# Editing a nanobody against ThiS

The target is the sulfur carrier protein ThiS, from Bacillales.

Target sequence: MKMTVNGREVDVPENVRTVRDLLDHFGLNKDLAIVELNQSILDKTTRDDQKLANGDRVEIVQFVGGG

Starting nanobody: QWQLVESGGGLVQAGGSLRLSCTASGRTSSIYLMGWYRQTAGNEREWVAFIAGPDYTIYADSVKGRFTISRDNAKNTVYLQMNSLKPEDTAVYYCARIEPSPSLGENYYYWGQGTPVTVSS

Backbone model:
Amino acid sequence: MKMTVNGREVDVPENVRTVRDLLDHFGLNKDLAIVELNQSILDKTTRDDQKLANGDRVEIVQFVGGG
Amino acid sequence: QWQLVESGGGLVQAGGSLRLSCTASGRTSSIYLMGWYRQTAGNEREWVAFIAGPDYTIYADSVKGRFTISRDNAKNTVYLQMNSLKPEDTAVYYCARIEPSPSLGENYYYWGQGTPVTVSS
């Protein structure tokens, strides 16, 4: 499955099907991540189960304690 | 380039309130976090509160229930309403903008000059 993440084209394994799977694939901390899917910011309560499709555009910001 | 201008800091008694403002010049699309860090002498900056959309806000545990972040898109301004202030809230407060970067796990940070807040007992 092909998609754009933070402006870069990526090709992920077929078992990466949800936003949860995508965050795990990149090793990101789900509690600290804010995700925009196709220009819509995903709500924390439903984000992890949101399904991904070929050609999706994803923007991820991982919030950290210091600059 | 972004410019961030903070205002609203000052000296206040414990239990009091202050409202910080951060006005941004410059505009981009996509996800961007706007909000506040604070710093005490000899310590690293710590995050306080951030807003990404009308209903997407996040607060540090130490300020939950006391601070409220909001945004006025017409003025490109983010506000931090600080209520029930404690001496431990004394810090220089920095407005910050956080943008995603192609290197996941890293972000671009843009900082204001800081506005001091002193909470006396």

Every structure and binding outcome here comes from computation rather than experiment.

## Step 1: I31F

Q: The binder's I31, in CDR1, rests against target I34, E36 and E59. Is I31F likely to harm binding?

A: No, it is predicted to help, and this design becomes the current lead. F31 keeps those neighbors and adds target I41 and V61. The broad ring probably covers this largely nonpolar patch more fully.

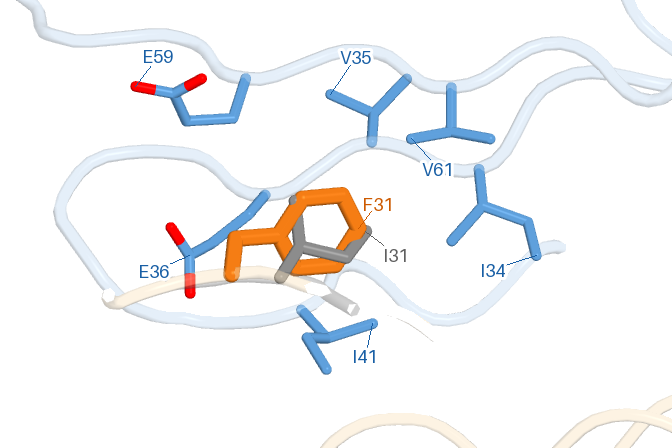
I31F beside target I34, V35, E36, I41, E59 and V61, with the old side chain gray, the new one orange and target residues blue. These views use one predicted model apiece and draw its polar contacts as dashes; some don't hold up in repeat predictions, and the text doesn't count them.

## Step 2: L104G

Q: In CDR3, L104 touches target V5, N6 and F26. Should L104G be considered a gain-of-binding variant?

A: No, predicted binding falls, so leucine stays. Glycine only grazes target V5 and N6. Binder N107 and Y109 gain contacts, apparently without making up for the lost side chain or a looser loop.

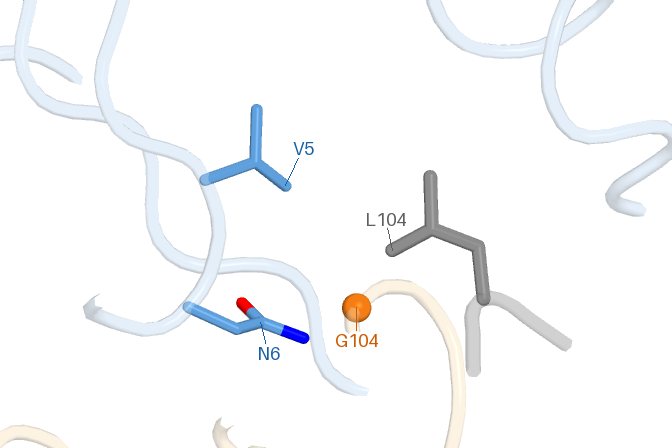
L104G near target V5 and N6, with the old binder overlaid on the new pose.

## Step 3: P100L

Q: CDR3's P100 lies against target N6, E59 and V61. Is predicted binding better after P100L, or not?

A: It is worse, and the edit is dropped. The binder cannot be placed reliably, so contacts offer no explanation. Proline's rigidity may help shape the loop.

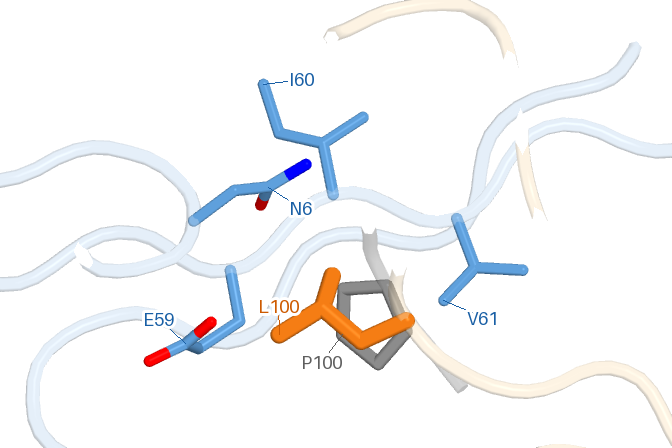
P100L with target N6, E59, I60 and V61.

## Step 4: L104F

Q: Would L104F, replacing the CDR3 leucine beside target V5, N6 and F26, make the binder better?

A: Probably not; predicted binding looks about the same, and the current lead stands. The ring keeps those contacts and reaches target L28, but extra bulk seems to bring little here.

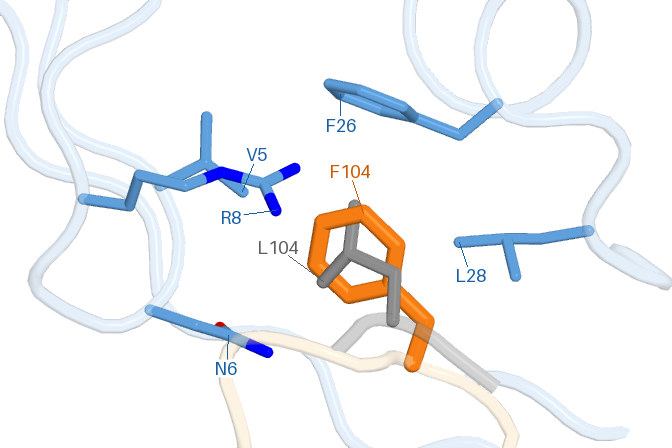
L104F with target V5, N6, R8, F26 and L28.

## Step 5: F31N

Q: CDR1's F31 covers target I34, E36, I41, E59 and V61. Does F31N enhance binding?

A: No, it is predicted to reduce binding, so F31 stays. Asparagine holds no lasting contact with the target and is probably too small and polar for this patch.

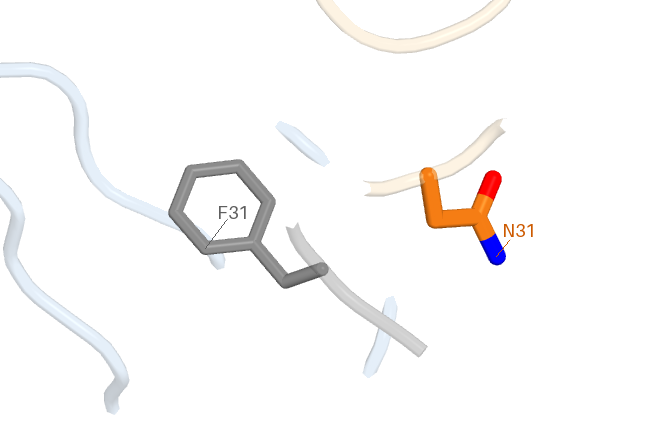
F31N, with the old binder overlaid on the new pose and no target residue near enough to draw.

## Step 6: A52R/I98L/S101R/N107L

Q: CDR2's A52 grazes target I41. In CDR3, I98 touches target V61 and F63, the S101 backbone hydrogen-bonds to target N6, and N107 bonds to the target's Q62 backbone. Is A52R/I98L/S101R/N107L likely to harm binding?

A: Yes, the predicted loss is large, and nothing is kept. No dependable pose emerges. Leucine cannot make asparagine's side-chain hydrogen bonds, but no single edit can be blamed.

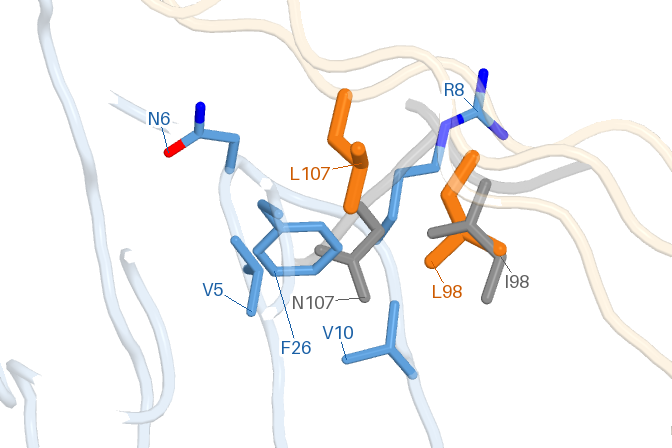
N107L and I98L with target V5, N6, R8, V10 and F26, the old binder overlaid on the new pose.

## Step 7: F31I/I98V/E99D/S101G

Q: Binder F31 covers the patch around target I34. In CDR3, I98 meets target V61 and F63, E99 brushes V61, and S101 bonds to target N6. Should F31I/I98V/E99D/S101G count as a gain of binding?

A: No, it is predicted to lose binding and is discarded. Its pose is uncertain. Reversing step 1 plausibly contributes, though the other edits may too.

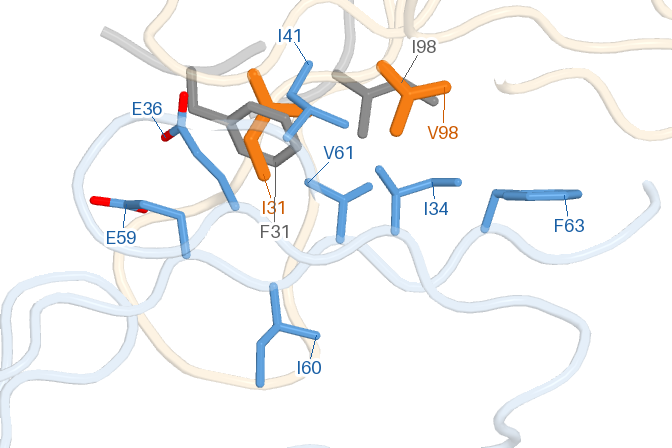
F31I and I98V with target I34, E36, I41, E59, I60, V61 and F63.

## Step 8: F50W

Q: CDR2's F50 sits against target F63. Is modelled binding better after F50W, or not?

A: It is worse, so F50 remains. Tryptophan adds target I34 and V61, but binder F31 loses target E59, binder I98 loses target F63, and framework Y37 loses its hydrogen bond to the target's V64 backbone. The larger ring may push its neighbors out of place.

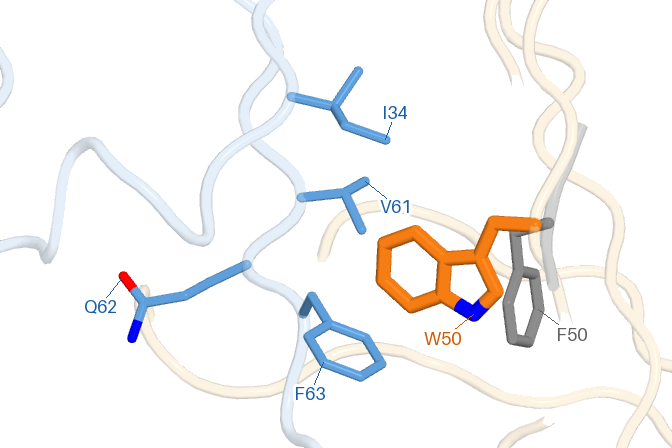
F50W with target I34, V61, Q62 and F63.

## Step 9: F50M

Q: Would F50M, replacing the same ring beside target F63, make the binder better?

A: Probably not; the prediction is about level, and the edit is not kept. Methionine still touches F63, suggesting that a flexible nonpolar chain can serve here. Binder Y109 gains a hydrogen bond, while I98 and P100 lose some packing.

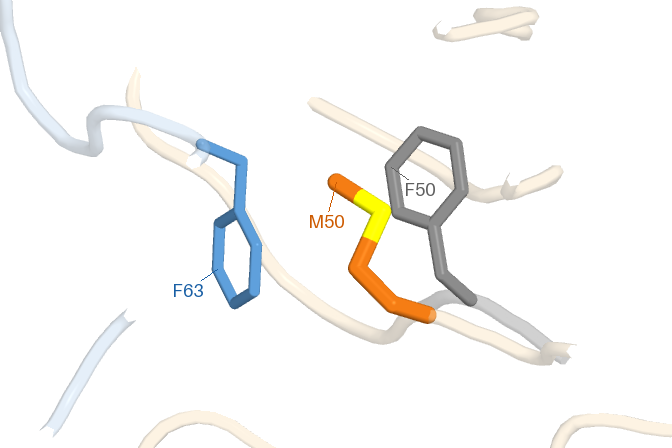
F50M with target F63.

## Step 10: L104P

Q: Binder L104 contacts target V5, N6 and F26. Does L104P enhance binding?

A: Yes, it enhances predicted binding and joins the current lead. Proline rests only on target F26, so added contact is not the explanation. It may stiffen CDR3 in a shape that suits the target.

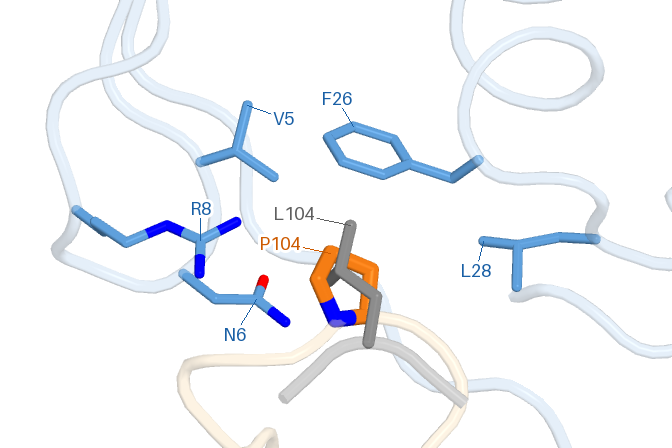
L104P with target V5, N6, R8, F26 and L28.

## Step 11: T28I/F31L/S101G/G105S

Q: In CDR1, T28 has no stable contact, while F31 touches target E36, I41, E59 and V61. In CDR3, S101 bonds to target N6, and G105 skims target L28 and Q62. Is T28I/F31L/S101G/G105S likely to be harmful?

A: Yes, weaker binding is predicted, and the current lead stands. Neither I28 nor L31 holds onto the target, G101 keeps the backbone bond, and S105 skims only target L28. Losing the ring at 31 may outweigh contacts gained by binder P104, N107 and Y109, but that edit is not isolated.

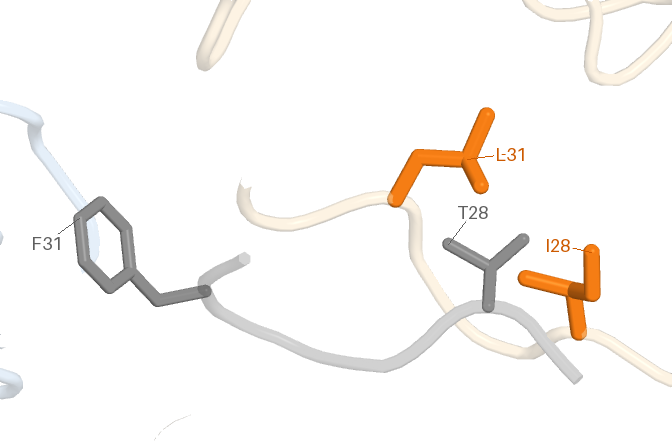
F31L and T28I, with the old binder overlaid on the new pose and no target residue within drawing range.

## Step 12: P104Y

Q: Binder P104 leans on target F26. Should P104Y be considered a gain-of-binding variant?

A: No, computed binding weakens, so proline stays. Tyrosine touches target V5, N6, F26 and L28 and hydrogen-bonds to the V5 backbone. That it still loses suggests loop shape matters more here than contact area.

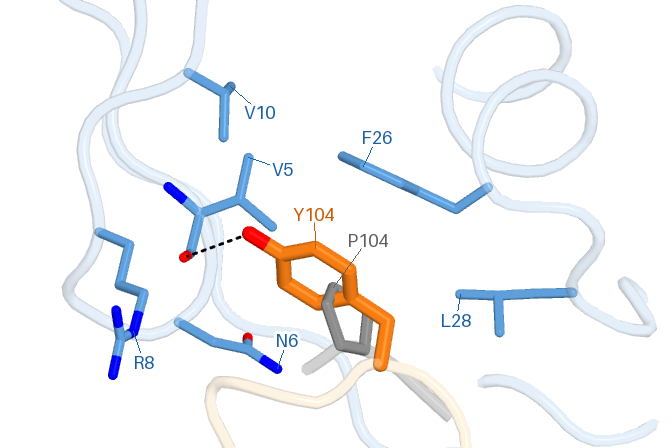
P104Y with target V5, N6, R8, V10, F26 and L28.

## Step 13: S103D

Q: CDR3's S103 has no consistent partner on the target. Is predicted binding better after S103D, or not?

A: Not better; it is about unchanged, and serine stays. Aspartate just brushes target N6, while binder P104 picks up target I60. The new charge seems to find no useful partner.

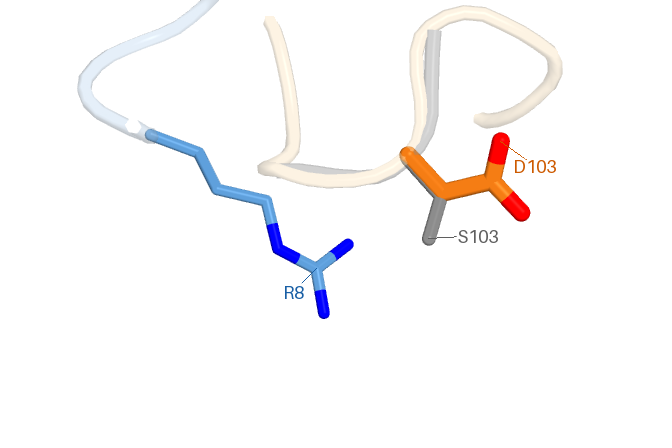
S103D with target R8.

## Step 14: N107E

Q: CDR3's N107 hydrogen-bonds to the backbone of target Q62. Would N107E make the binder better?

A: Probably, yes: predicted binding improves, and the edit is carried forward. Glutamate keeps the bond and also lies along target V61 and Q62. Framework W47 gains contact with target G65, and binder Y109 bonds to the target's V64 backbone. The longer side chain may seat the binder better along this strand.

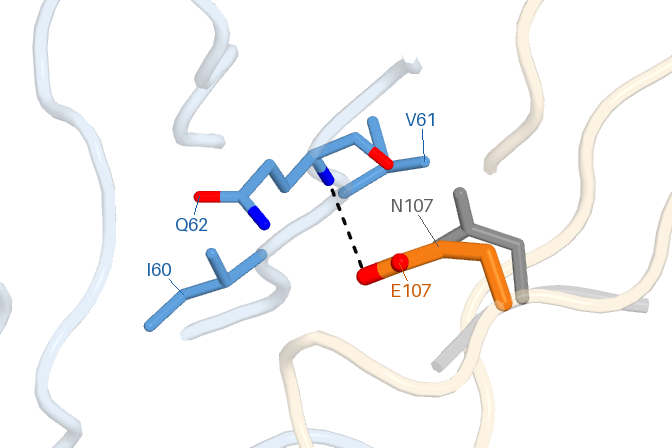
N107E with target I60, V61 and Q62.

## Step 15: S103I

Q: Binder S103 still lacks a lasting target contact. Does S103I enhance binding?

A: No, predicted binding is essentially unaltered, and the current lead holds. Isoleucine only grazes target N6 and R8. With charged and nonpolar replacements both neutral, this position seems peripheral.

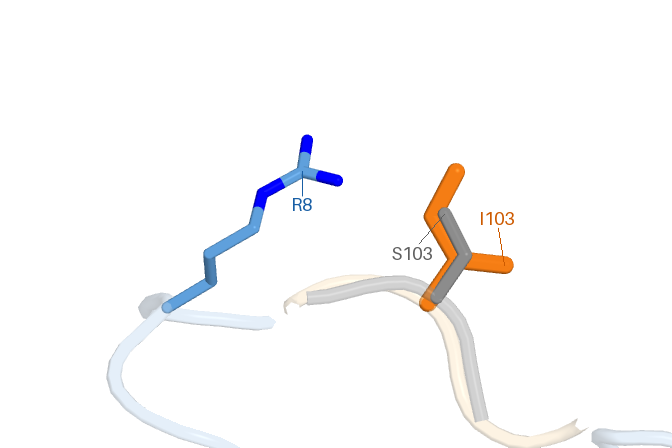
S103I with target R8.

## Step 16: T28S/S30G/P54R/S101T

Q: CDR1's T28 and S30 and CDR2's P54 make no persistent contacts, while the binder's S101 backbone bonds to target N6. Is T28S/S30G/P54R/S101T likely to harm binding?

A: No, it is predicted to help, and all four edits enter the current lead. T101 keeps the bond, and the other three still have no regular partner. The contacts do not explain the gain, and no one edit can take credit.

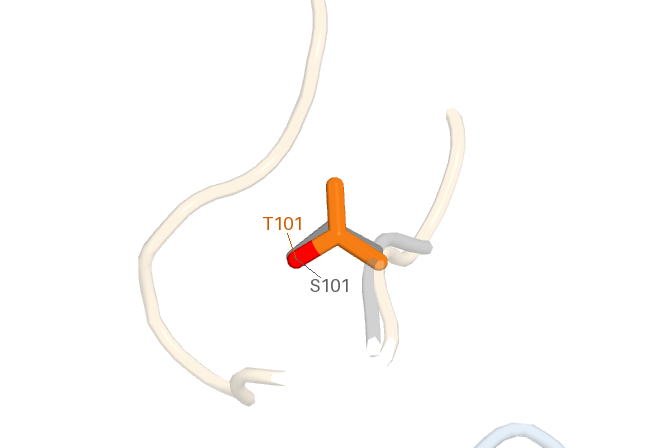
S101T, with no target residue close enough to show.

## Step 17: F31L/T101G/P104L/E107N

Q: Binder F31 covers the target's I34 patch, T101 bonds to target N6, P104 touches target F26 and L28, and E107 engages target V61 and Q62. Should F31L/T101G/P104L/E107N count as a gain of binding?

A: No, predicted binding drops sharply, and the set is rejected. Both leucines make broad contact, but G101 loses its bond and N107 keeps only the bond to Q62. Binder F50 and I98 lose packing, and W47 shifts to target G66 and G67. Undoing steps 10 and 14 plausibly contributes.

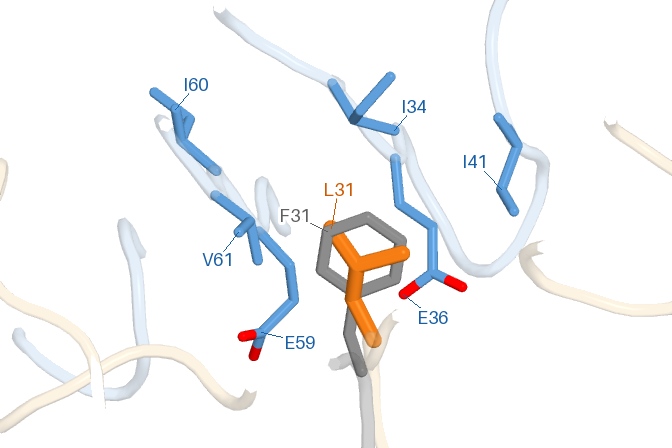
F31L with target I34, E36, I41, E59, I60 and V61.

## Step 18: I98R

Q: CDR3's I98 nestles against target V61 and F63. Is computed binding better after I98R, or not?

A: It is far worse, so isoleucine stays. Arginine touches F63 and bonds to the target's Q62 backbone but gives up V61. Binder W47 and Y109 also lose packing against target G65 and V64, respectively. A long, charged chain probably fits this nonpolar spot poorly.

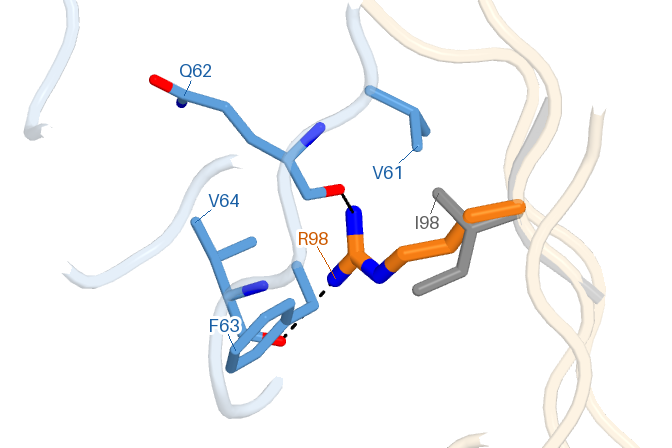
I98R with target V61, Q62, F63 and V64.

## Step 19: R54K/P104L/G105S/E107N

Q: Binder R54 has no stable contact, P104 meets target F26 and L28, G105 skims target L28 and Q62, and E107 engages target V61 and Q62. Would R54K/P104L/G105S/E107N make the binder better?

A: Probably not; predicted binding looks far worse, and nothing is kept. K54 and S105 hold no contacts, L104 touches target V5, N6, F26 and I60, and N107 retains only its hydrogen bond. Binder L33 and I98 both lose target F63. This set shares P104L/E107N with step 17, which casts suspicion on that pair without isolating it.

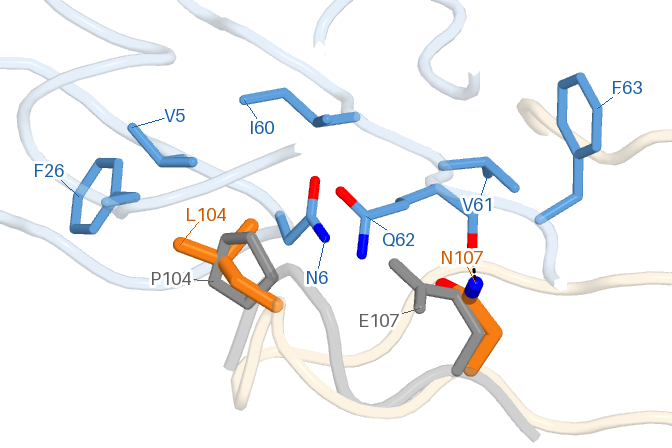
P104L and E107N with target V5, N6, F26, I60, V61, Q62 and F63.

## The final design and what ThiS asks of a binder

The best design comes from step 16 and carries T28S/S30G/I31F/P54R/S101T/L104P/N107E. It is predicted to bind far better than the start, with a confidently modelled interface.

Final sequence: QWQLVESGGGLVQAGGSLRLSCTASGRSSGFYLMGWYRQTAGNEREWVAFIAGRDYTIYADSVKGRFTISRDNAKNTVYLQMNSLKPEDTAVYYCARIEPTPSPGEEYYYWGQGTPVTVSS

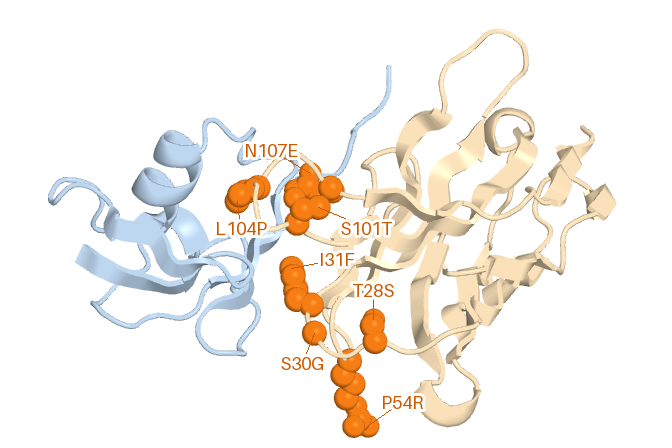
The final complex, with the target pale blue, the binder pale orange and side chains that differ from the start as orange spheres.

The predictions favor nonpolar cover over target I34, I41, V61 and F63, supplied by binder F31, L33, W47, F50, Y56, I58 and I98. Phenylalanine does best of the residues tried at 31, phenylalanine or methionine serves at 50, and isoleucine suits 98.

Hydrogen bonds flank this core. Binder E107 reaches the target backbone at Q62, Y37 and Y109 reach it at V64, and W47 at G65, while the binder's T101 backbone bonds to target N6. In CDR3, the predictions prefer glutamate to asparagine at 107, and proline at 100 and 104, probably for loop shape. Position 103 is tolerant.

They argue against a small polar residue at binder position 31, tryptophan at 50, arginine at 98, and glycine or tyrosine at 104. Extra contacts alone are a poor guide, since a larger side chain can touch more of ThiS and still lower predicted binding.